Editing a minibinder against an HxlR family regulator

The starting design is a helical minibinder of 66 residues, set against an HxlR family transcriptional regulator from Bacteroidota.

Target sequence: MYERKIIPNLNCGLDLIGEVLFGKWKIRLLWFINQGHQRPSELQRKIPDASRRVLNIQLKELEEHELVTRKIFPVVPPKVEYSLTEFGKTLIPVIAQLGHWGDENEAHLRDVILRQLVNPD

Starting binder: SKFTLEQVEKLFKNYSYEEIMDEMQDIIGDDDEEDIIEVAEILSNSPYGSEKSAKRMLKILNKYVQ

Predicted structure:
Amino acid sequence: MYERKIIPNLNCGLDLIGEVLFGKWKIRLLWFINQGHQRPSELQRKIPDASRRVLNIQLKELEEHELVTRKIFPVVPPKVEYSLTEFGKTLIPVIAQLGHWGDENEAHLRDVILRQLVNPD
Amino acid sequence: SKFTLEQVEKLFKNYSYEEIMDEMQDIIGDDDEEDIIEVAEILSNSPYGSEKSAKRMLKILNKYVQ
């Protein structure tokens, strides 16, 4: 749980990207939107551990940061679709590199993550 | 561009409370609690096939289309 009570340092690129990607599901949302999954229901099926309400909150934050754009279609039932902005598309190669690093270190990362689940404090 | 009354009536006829609430949550989000509460009232307390209920829902939906 993370509360913003301190003005962030905005002079470092890592601080900037940390503010933008802060949120458990944001990297996966951007990735799946890039793959053509545009509706919140489709995104939830790709991320079943996240509630639809939490995903909608994080999608709204991504929109506020101009990484995605949102369109509402007047059809029945109503349809909401998210797409990457041109700015958001520039972040996809960076996300892909993070995924590659995770894949290369899968065994180690699984081990340290699962240790945390077995021995919570 | 905008929702019509006929679309809202079709929505009420063909979809459950939960299905409609899920779609309305996608549209409205958490920042407009009054609109979410009004949608829940329309769907729970009124015979939501009525013209009055459909007009109330239509007003909410069209607030968000543009």
């Amino acid at each position: 749980m993370y509360e913003r009570k301190i003005i962030p340092n905005l002079n470092c690129g890592l601080d900037l990207i940390g503010e933008v990607l802060f949120g458990k599901w944001k990297i996966r949302l951007l990735w799946f939107i890039n793959q053509g999954h545009q509706r919140p229901s489709e995104l939830q099926r790709k991320i079943p551990d996240a509630s639809r309400r939490v995903l909608n909150i994080q999608l709204k934050e991504l929109e506020e940061h101009e990484l995605v754009t949102r369109k509402i279609f007047p059809v029945v039932p109503p349809k909401v679709e998210y797409s990457l902005t041109e700015f958001g598309k520039t972040l996809i190669p960076v996300i892909a590199q993070l995924g590659h690093w995770g894949d290369e270190n899968e065994a180690h990362l699984r081990d340290v993550i699962l240790r945390q689940l077995v021995n919570p404090d | 561009s905008k929702f019509t009354l006929e679309q809202v009536e079709k929505l009420f006829k063909n979809y459950s409370y939960e299905e409609i609430m899920d779609e309305m949550q996608d549209i409205i989000g958490d920042d407009d609690e009054e609109d979410i509460i009004e949608v829940a009232e329309i769907l729970s307390n009124s015979p939501y096939g009525s013209e009055k209920s459909a007009k109330r829902m239509l007003k909410i939906l069209n607030k968000y289309v543009q």

The binder's F3, Q7, K10, L11 and Y15, in and around its first helix, gather on a target loop and the start of the next strand, from P74 to P78. Its second helix brings E23, D26 and I27 to a neighboring surface, where the target's R39, R52 and R70 lie alongside the nonpolar P40, I72 and V80.

All structures and binding changes here are computed, and none is measured. Each mutant is built on the best design so far, the incumbent, and compared with it.

Does Q7F with D22V help or harm predicted binding? The binder's Q7 hydrogen-bonds to the backbone of target P74 and rests on V76, while its D22 only grazes target R52. The pair is predicted to harm binding badly, leaving no reliable placement for the binder. Phenylalanine cannot make glutamine's hydrogen bond and may be too bulky here, but either edit could be responsible.

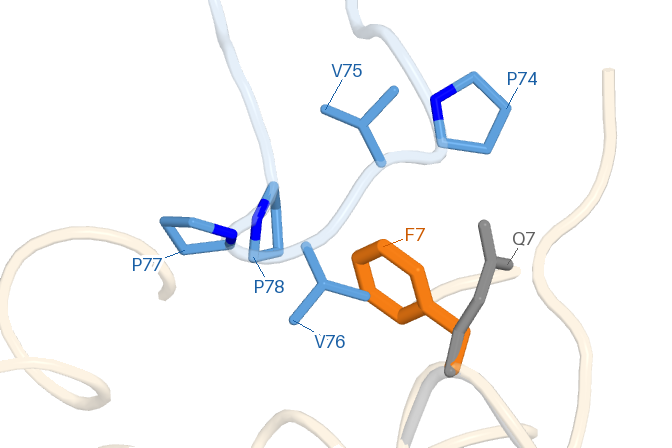
Q7F overlaid on the earlier pose by target P74 to P78, with the old side chain gray, the new one orange and target residues blue. Each close-up shows one of several predicted models, with close polar atoms joined by dashes; the discussion ignores those that don't recur across predictions.

Is F3H with D26T expected to let the binder engage more strongly? F3 lies against target P74 and P78. D26 touches target P40 and V80, forms a salt bridge with R52, and hydrogen-bonds to N56 and, through its backbone, R70. No, predicted binding is far weaker, and the pose becomes uncertain. A more polar ring may suit the prolines poorly, and threonine lacks the charge to pair with arginine.

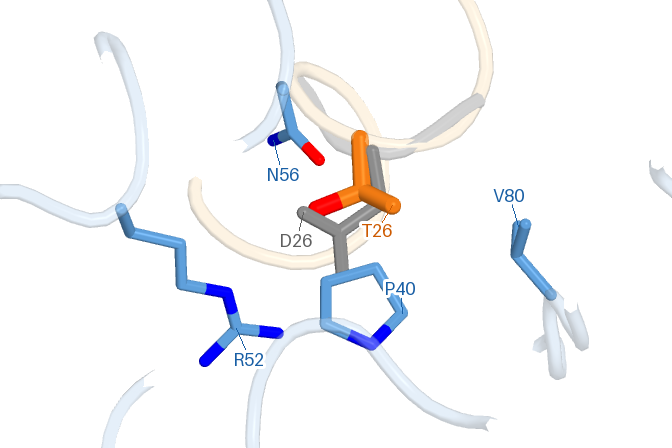
D26T overlaid on the earlier pose, with target P40, R52, N56 and V80.

Does F3G with D31S compromise recognition? F3 covers the two target prolines, and D31 sits near a like charge, target E64. Yes, recognition is predicted to suffer severely, with no trustworthy pose. Removing a repulsion ought to be useful, so the loss of the phenyl ring is the likelier cause, though the edits are not tested apart.

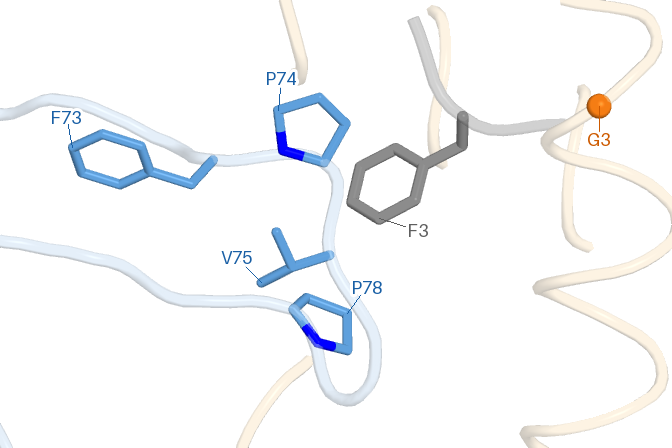
F3G overlaid on the earlier pose, with target F73, P74, V75 and P78.

Is a mutant carrying D26L, I27Q and D30L predicted to bind more tightly than the incumbent? D26 holds its polar network around target R52, I27 meets target I72 and P78 with a backbone hydrogen bond to R70, and D30 touches target I57. No, modelled binding is much weaker and no clear arrangement emerges. Taking the charge from beside an arginine while putting an amide on a greasy patch plausibly mismatches both spots.

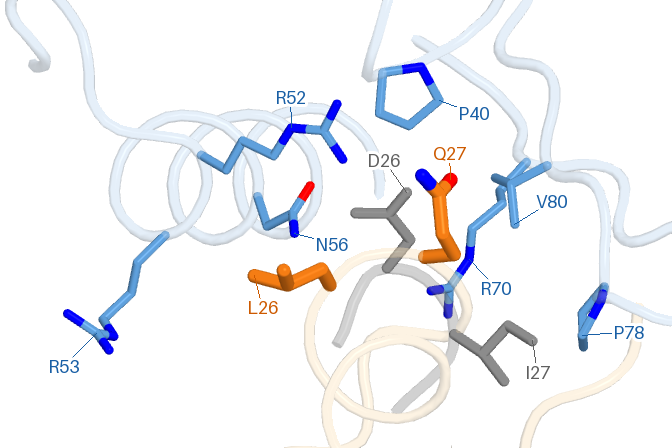
D26L and I27Q with target P40, R52, R53, N56, R70, P78 and V80.

Do K2L, L11F and Q25T together hurt modelled binding? L11 nestles against target V76, P77 and P78, whereas K2 just brushes target P74 and Q25 brushes R53 and N56. Yes, the expected loss is large, and the binder finds no settled position. A ring may crowd the space that leucine fills, although threonine could also weaken the second helix.

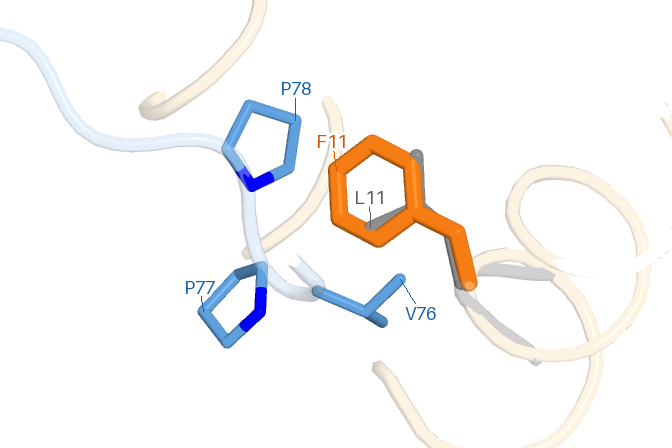
L11F with target V76, P77 and P78.

Is Q25N a help or a harm? Q25 has only glancing contact with target R53 and N56. Neither, really, according to the prediction. The shorter amide still skims N56, while elsewhere the binder's K10 leaves target V76 and its E23 loses the bridge to R52. Position 25 seems peripheral in this pose, and the edit is not kept.

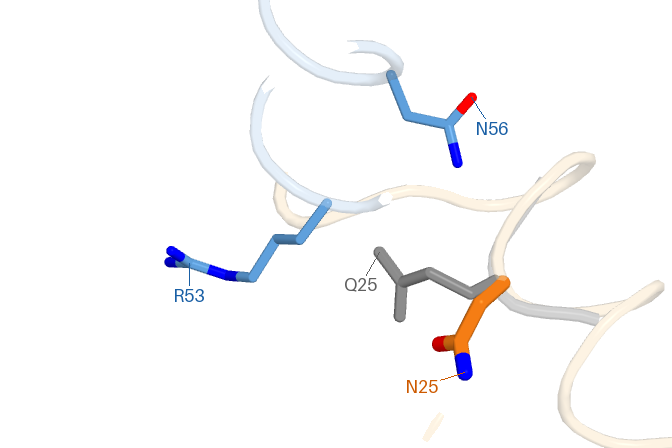
Q25N with target R53 and N56.

Will E23M strengthen the binder's predicted hold? E23 forms salt bridges with target R39 and R52. No, the computed strength is about the same. Methionine reaches target P77, while the binder's L11 slips off P77 and P78. The bridges appear dispensable, perhaps because exposed charges are nearly as content in water. The starting design remains the incumbent.

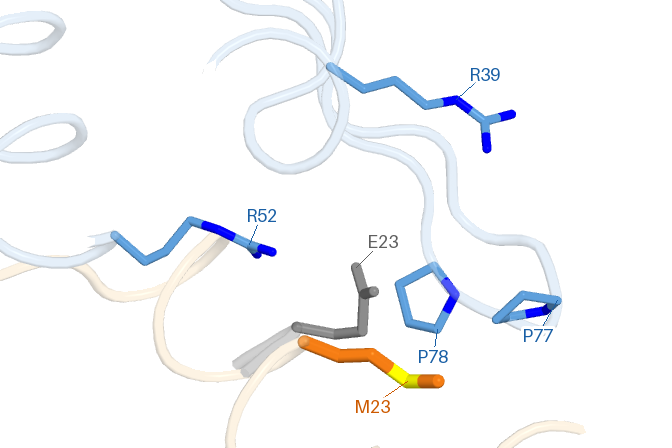
E23M with target R39, R52, P77 and P78.

Is recognition compromised by E23V with N45S? E23 pairs with the same two target arginines, and N45, in a binder loop, has no lasting contact with the target. No, predicted recognition improves, and both edits are carried forward. V23 settles on target P78, while S45 stays clear of the interface. A compact nonpolar group may suit the proline ring without displacing its neighbors, but an indirect contribution from N45S cannot be excluded.

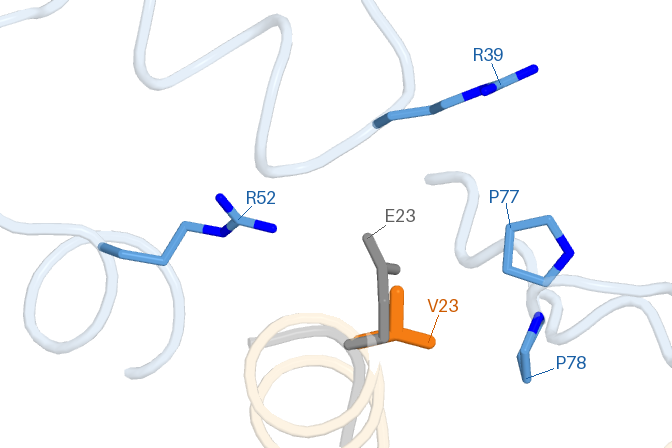
E23V with target R39, R52, P77 and P78.

Does adding S1I, F3L and D26S give tighter computed binding? S1 grazes target P74, F3 now spans target I72, P74 and P78, and D26 keeps its network around target R52. No, binding is predicted to be far weaker, without a dependable pose. Leucine offers less surface than the ring and serine cannot form the salt bridge, so either could explain the loss.

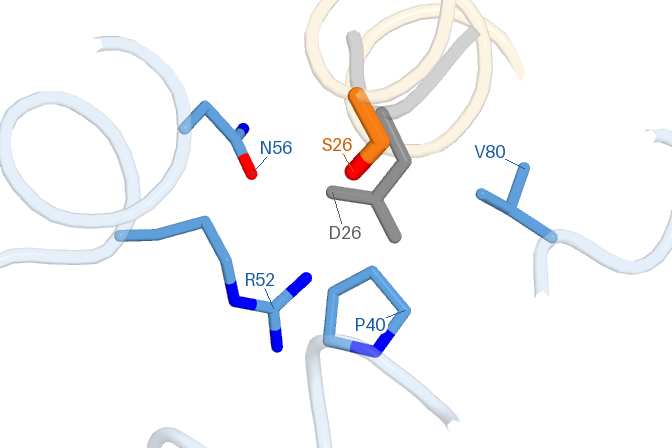
D26S with target P40, R52, N56 and V80.

Does G29M hurt expected binding? G29, in the second helix, has no side chain and no steady contact with the target. No, it is predicted to help, and this mutant becomes the incumbent. M29 lies against target N56, K60 and R70, although a salt bridge from the binder's D30 to target R53 disappears. Methionine probably gains by covering the hydrocarbon stems of those long side chains, and it also favors a helix more than glycine does.

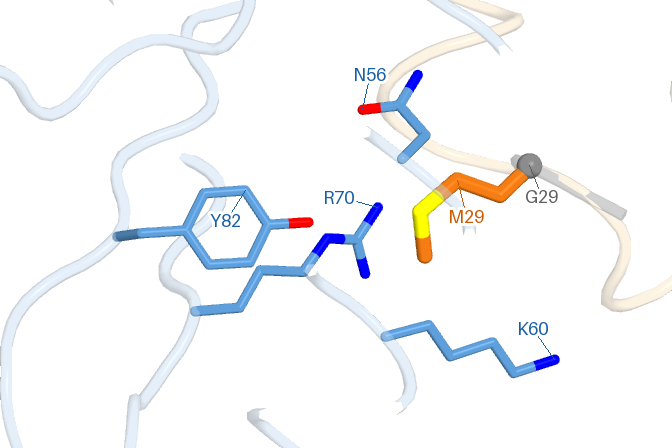
G29M with target N56, K60, R70 and Y82.

Do K10Q, I27M and D31M help or harm? K10 leans on target V76, I27 sits on target I72 and P78 with its backbone bonded to R70, and D31 now forms a salt bridge with target K60. They harm predicted binding greatly, and the binder's placement is left in doubt. Two packing residues and a charge pair change at once, so this mutant alone cannot assign the blame.

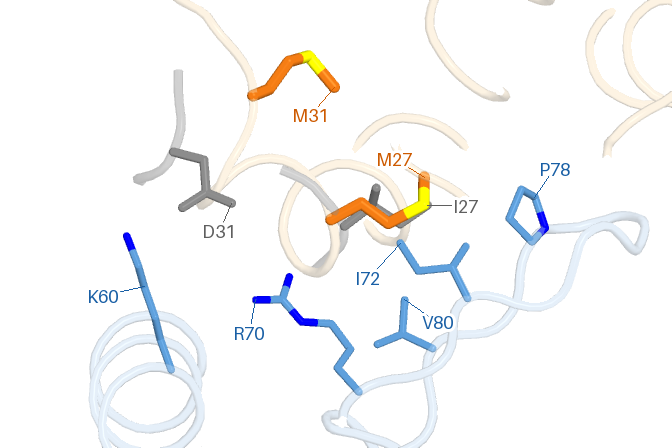
I27M and D31M with target K60, R70, I72, P78 and V80.

Will K10Y make for stronger predicted engagement? K10 lies along target V76. No, the modelled engagement is weaker. Tyrosine still touches V76, so the contacts do not explain the drop. Lysine's flexibility or charge may matter.

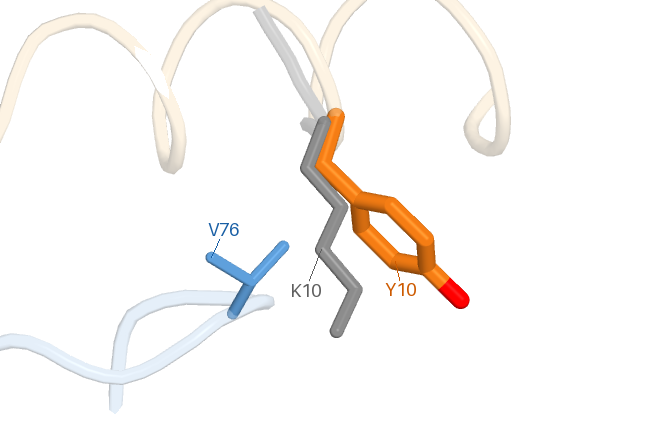
K10Y with target V76.

Do Q7L, D30I and D31M compromise recognition? Q7 has its hydrogen bond to the backbone of target P74 and its contact with V76. D30 only skirts target R53, I57 and K60, and D31 pairs with K60. No, computed recognition improves, and all three edits join the incumbent.

The binder shifts on the target. L7 rests on target P74 and V76, I30 fits among P40, R70, I72 and V80, and the backbone of M31 hydrogen-bonds to R52. The binder's D26 trades its bridge to target R52 for a hydrogen bond to the backbone of S41, and its Q25 also reaches S41. V23 moves from target P78 to P77, which L11 releases. Burying isoleucine on a largely nonpolar patch is an attractive explanation, but the gain belongs to the trio. D31M also appeared in the mutant with K10Q and I27M, so it need not be damaging in itself.

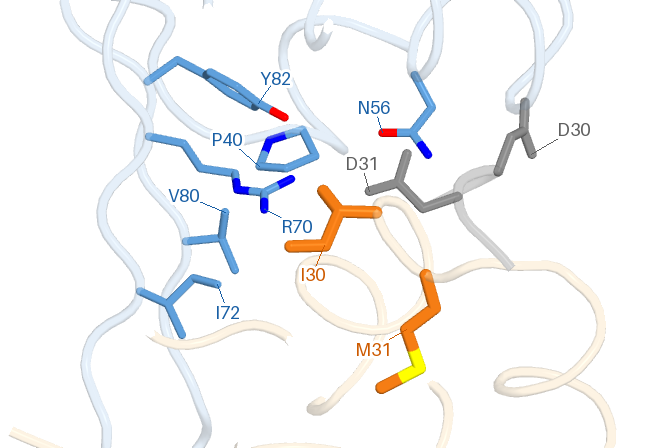
D30I and D31M, with the old binder overlaid on the new pose, beside target P40, N56, R70, I72, V80 and Y82.

Is the K10V mutant predicted to bind more tightly than this incumbent? K10 still contacts target V76. No, expected binding is much weaker, and the pose is no longer reliable. Valine may be too short to reach and is a poorer helix former. Like tyrosine, it also removes a positive charge that may matter.

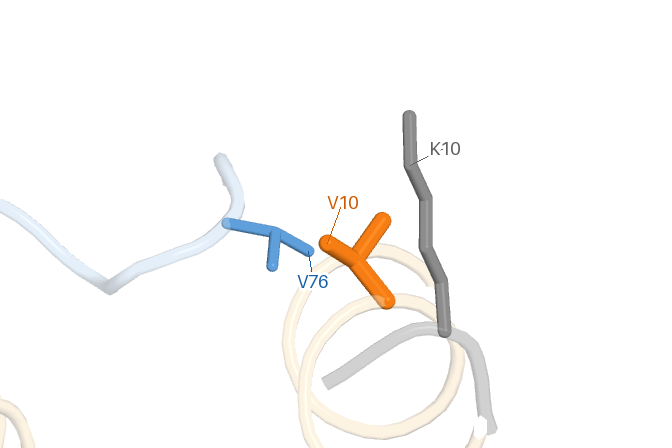
K10V overlaid on the earlier pose, with target V76.

Does I27M on its own hurt modelled binding? I27 now sits on target P78 and V80. Yes, the predicted damage is large, with no convincing pose. Both residues are nonpolar, so this spot probably needs isoleucine's compact, branched shape. That would also fit the earlier losses in mutants with glutamine or methionine here.

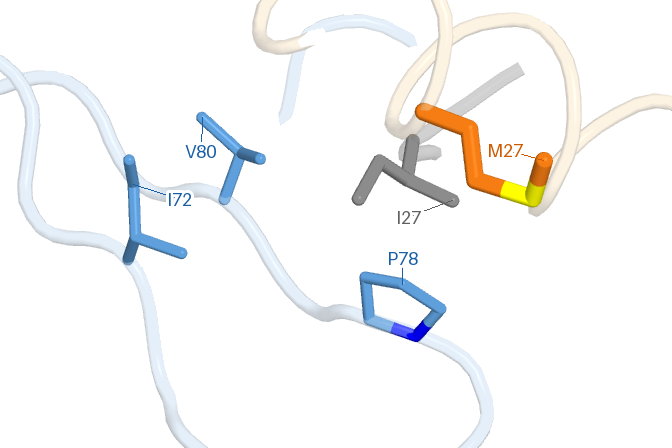
I27M with target I72, P78 and V80.

Does I36A help or harm? I36, in the third helix, makes only faint contact with target R52. It harms predicted binding. Alanine keeps that faint contact, and the binder's M24 gains one with target P78, so the contacts offer no explanation. Isoleucine may instead support the binder's own fold.

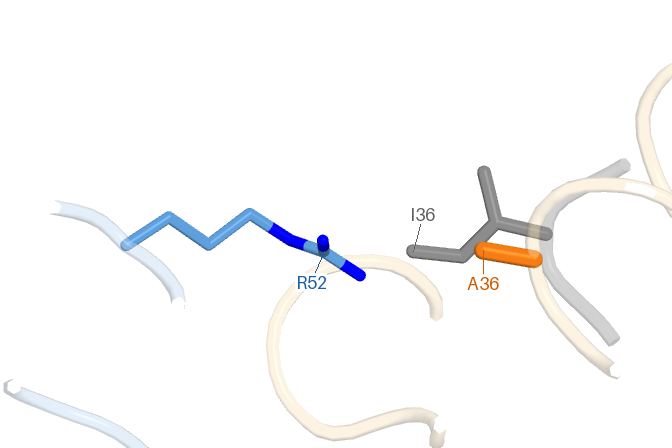
I36A with target R52.

The best design overall carries Q7L, E23V, G29M, D30I, D31M and N45S. It is predicted to bind far better than the start, with a confidently modelled interface.

Final binder: SKFTLELVEKLFKNYSYEEIMDVMQDIIMIMDEEDIIEVAEILSSSPYGSEKSAKRMLKILNKYVQ

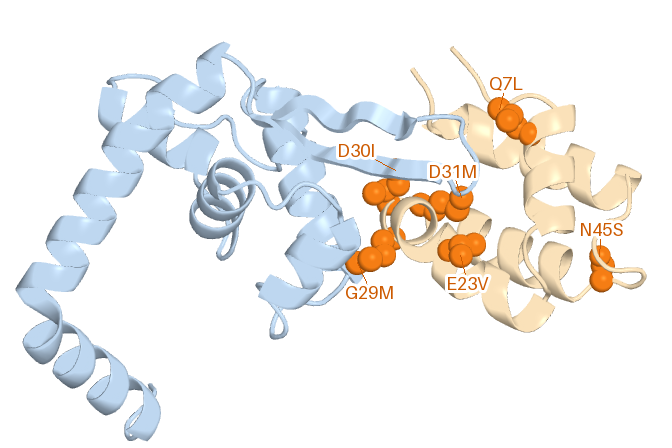
The final complex, with the target pale blue, the binder pale orange and the side chains that differ from the start as orange spheres.

The predictions favor a close-fitting, largely nonpolar cover for the target's P74 to P78 stretch: an aromatic F3, leucines at 7 and 11, the long stem of K10, Y15 and a small V23. Next to it, they favor branched isoleucines at binder positions 27 and 30, which together cover target P40, I72, P78 and V80. Position 29 does better with methionine than glycine, and in the final pose it reaches target P40, S41, Q44 and R52.

Polar contacts complete the modelled interface. The binder's D26 pairs with target R39 and hydrogen-bonds to S41, while target R52 takes a salt bridge from the binder's E33 and hydrogen bonds from the backbone at 29 and 31. The acids originally at 23, 30 and 31 can be given up.

The predictions argue against tyrosine or valine at 10, methionine at 27 and alanine at 36. They also suggest keeping F3 and D26 and avoiding phenylalanine at 7 or 11, though that evidence comes only from combined edits. Added hydrophobicity appears to pay only where the side chain's shape fits.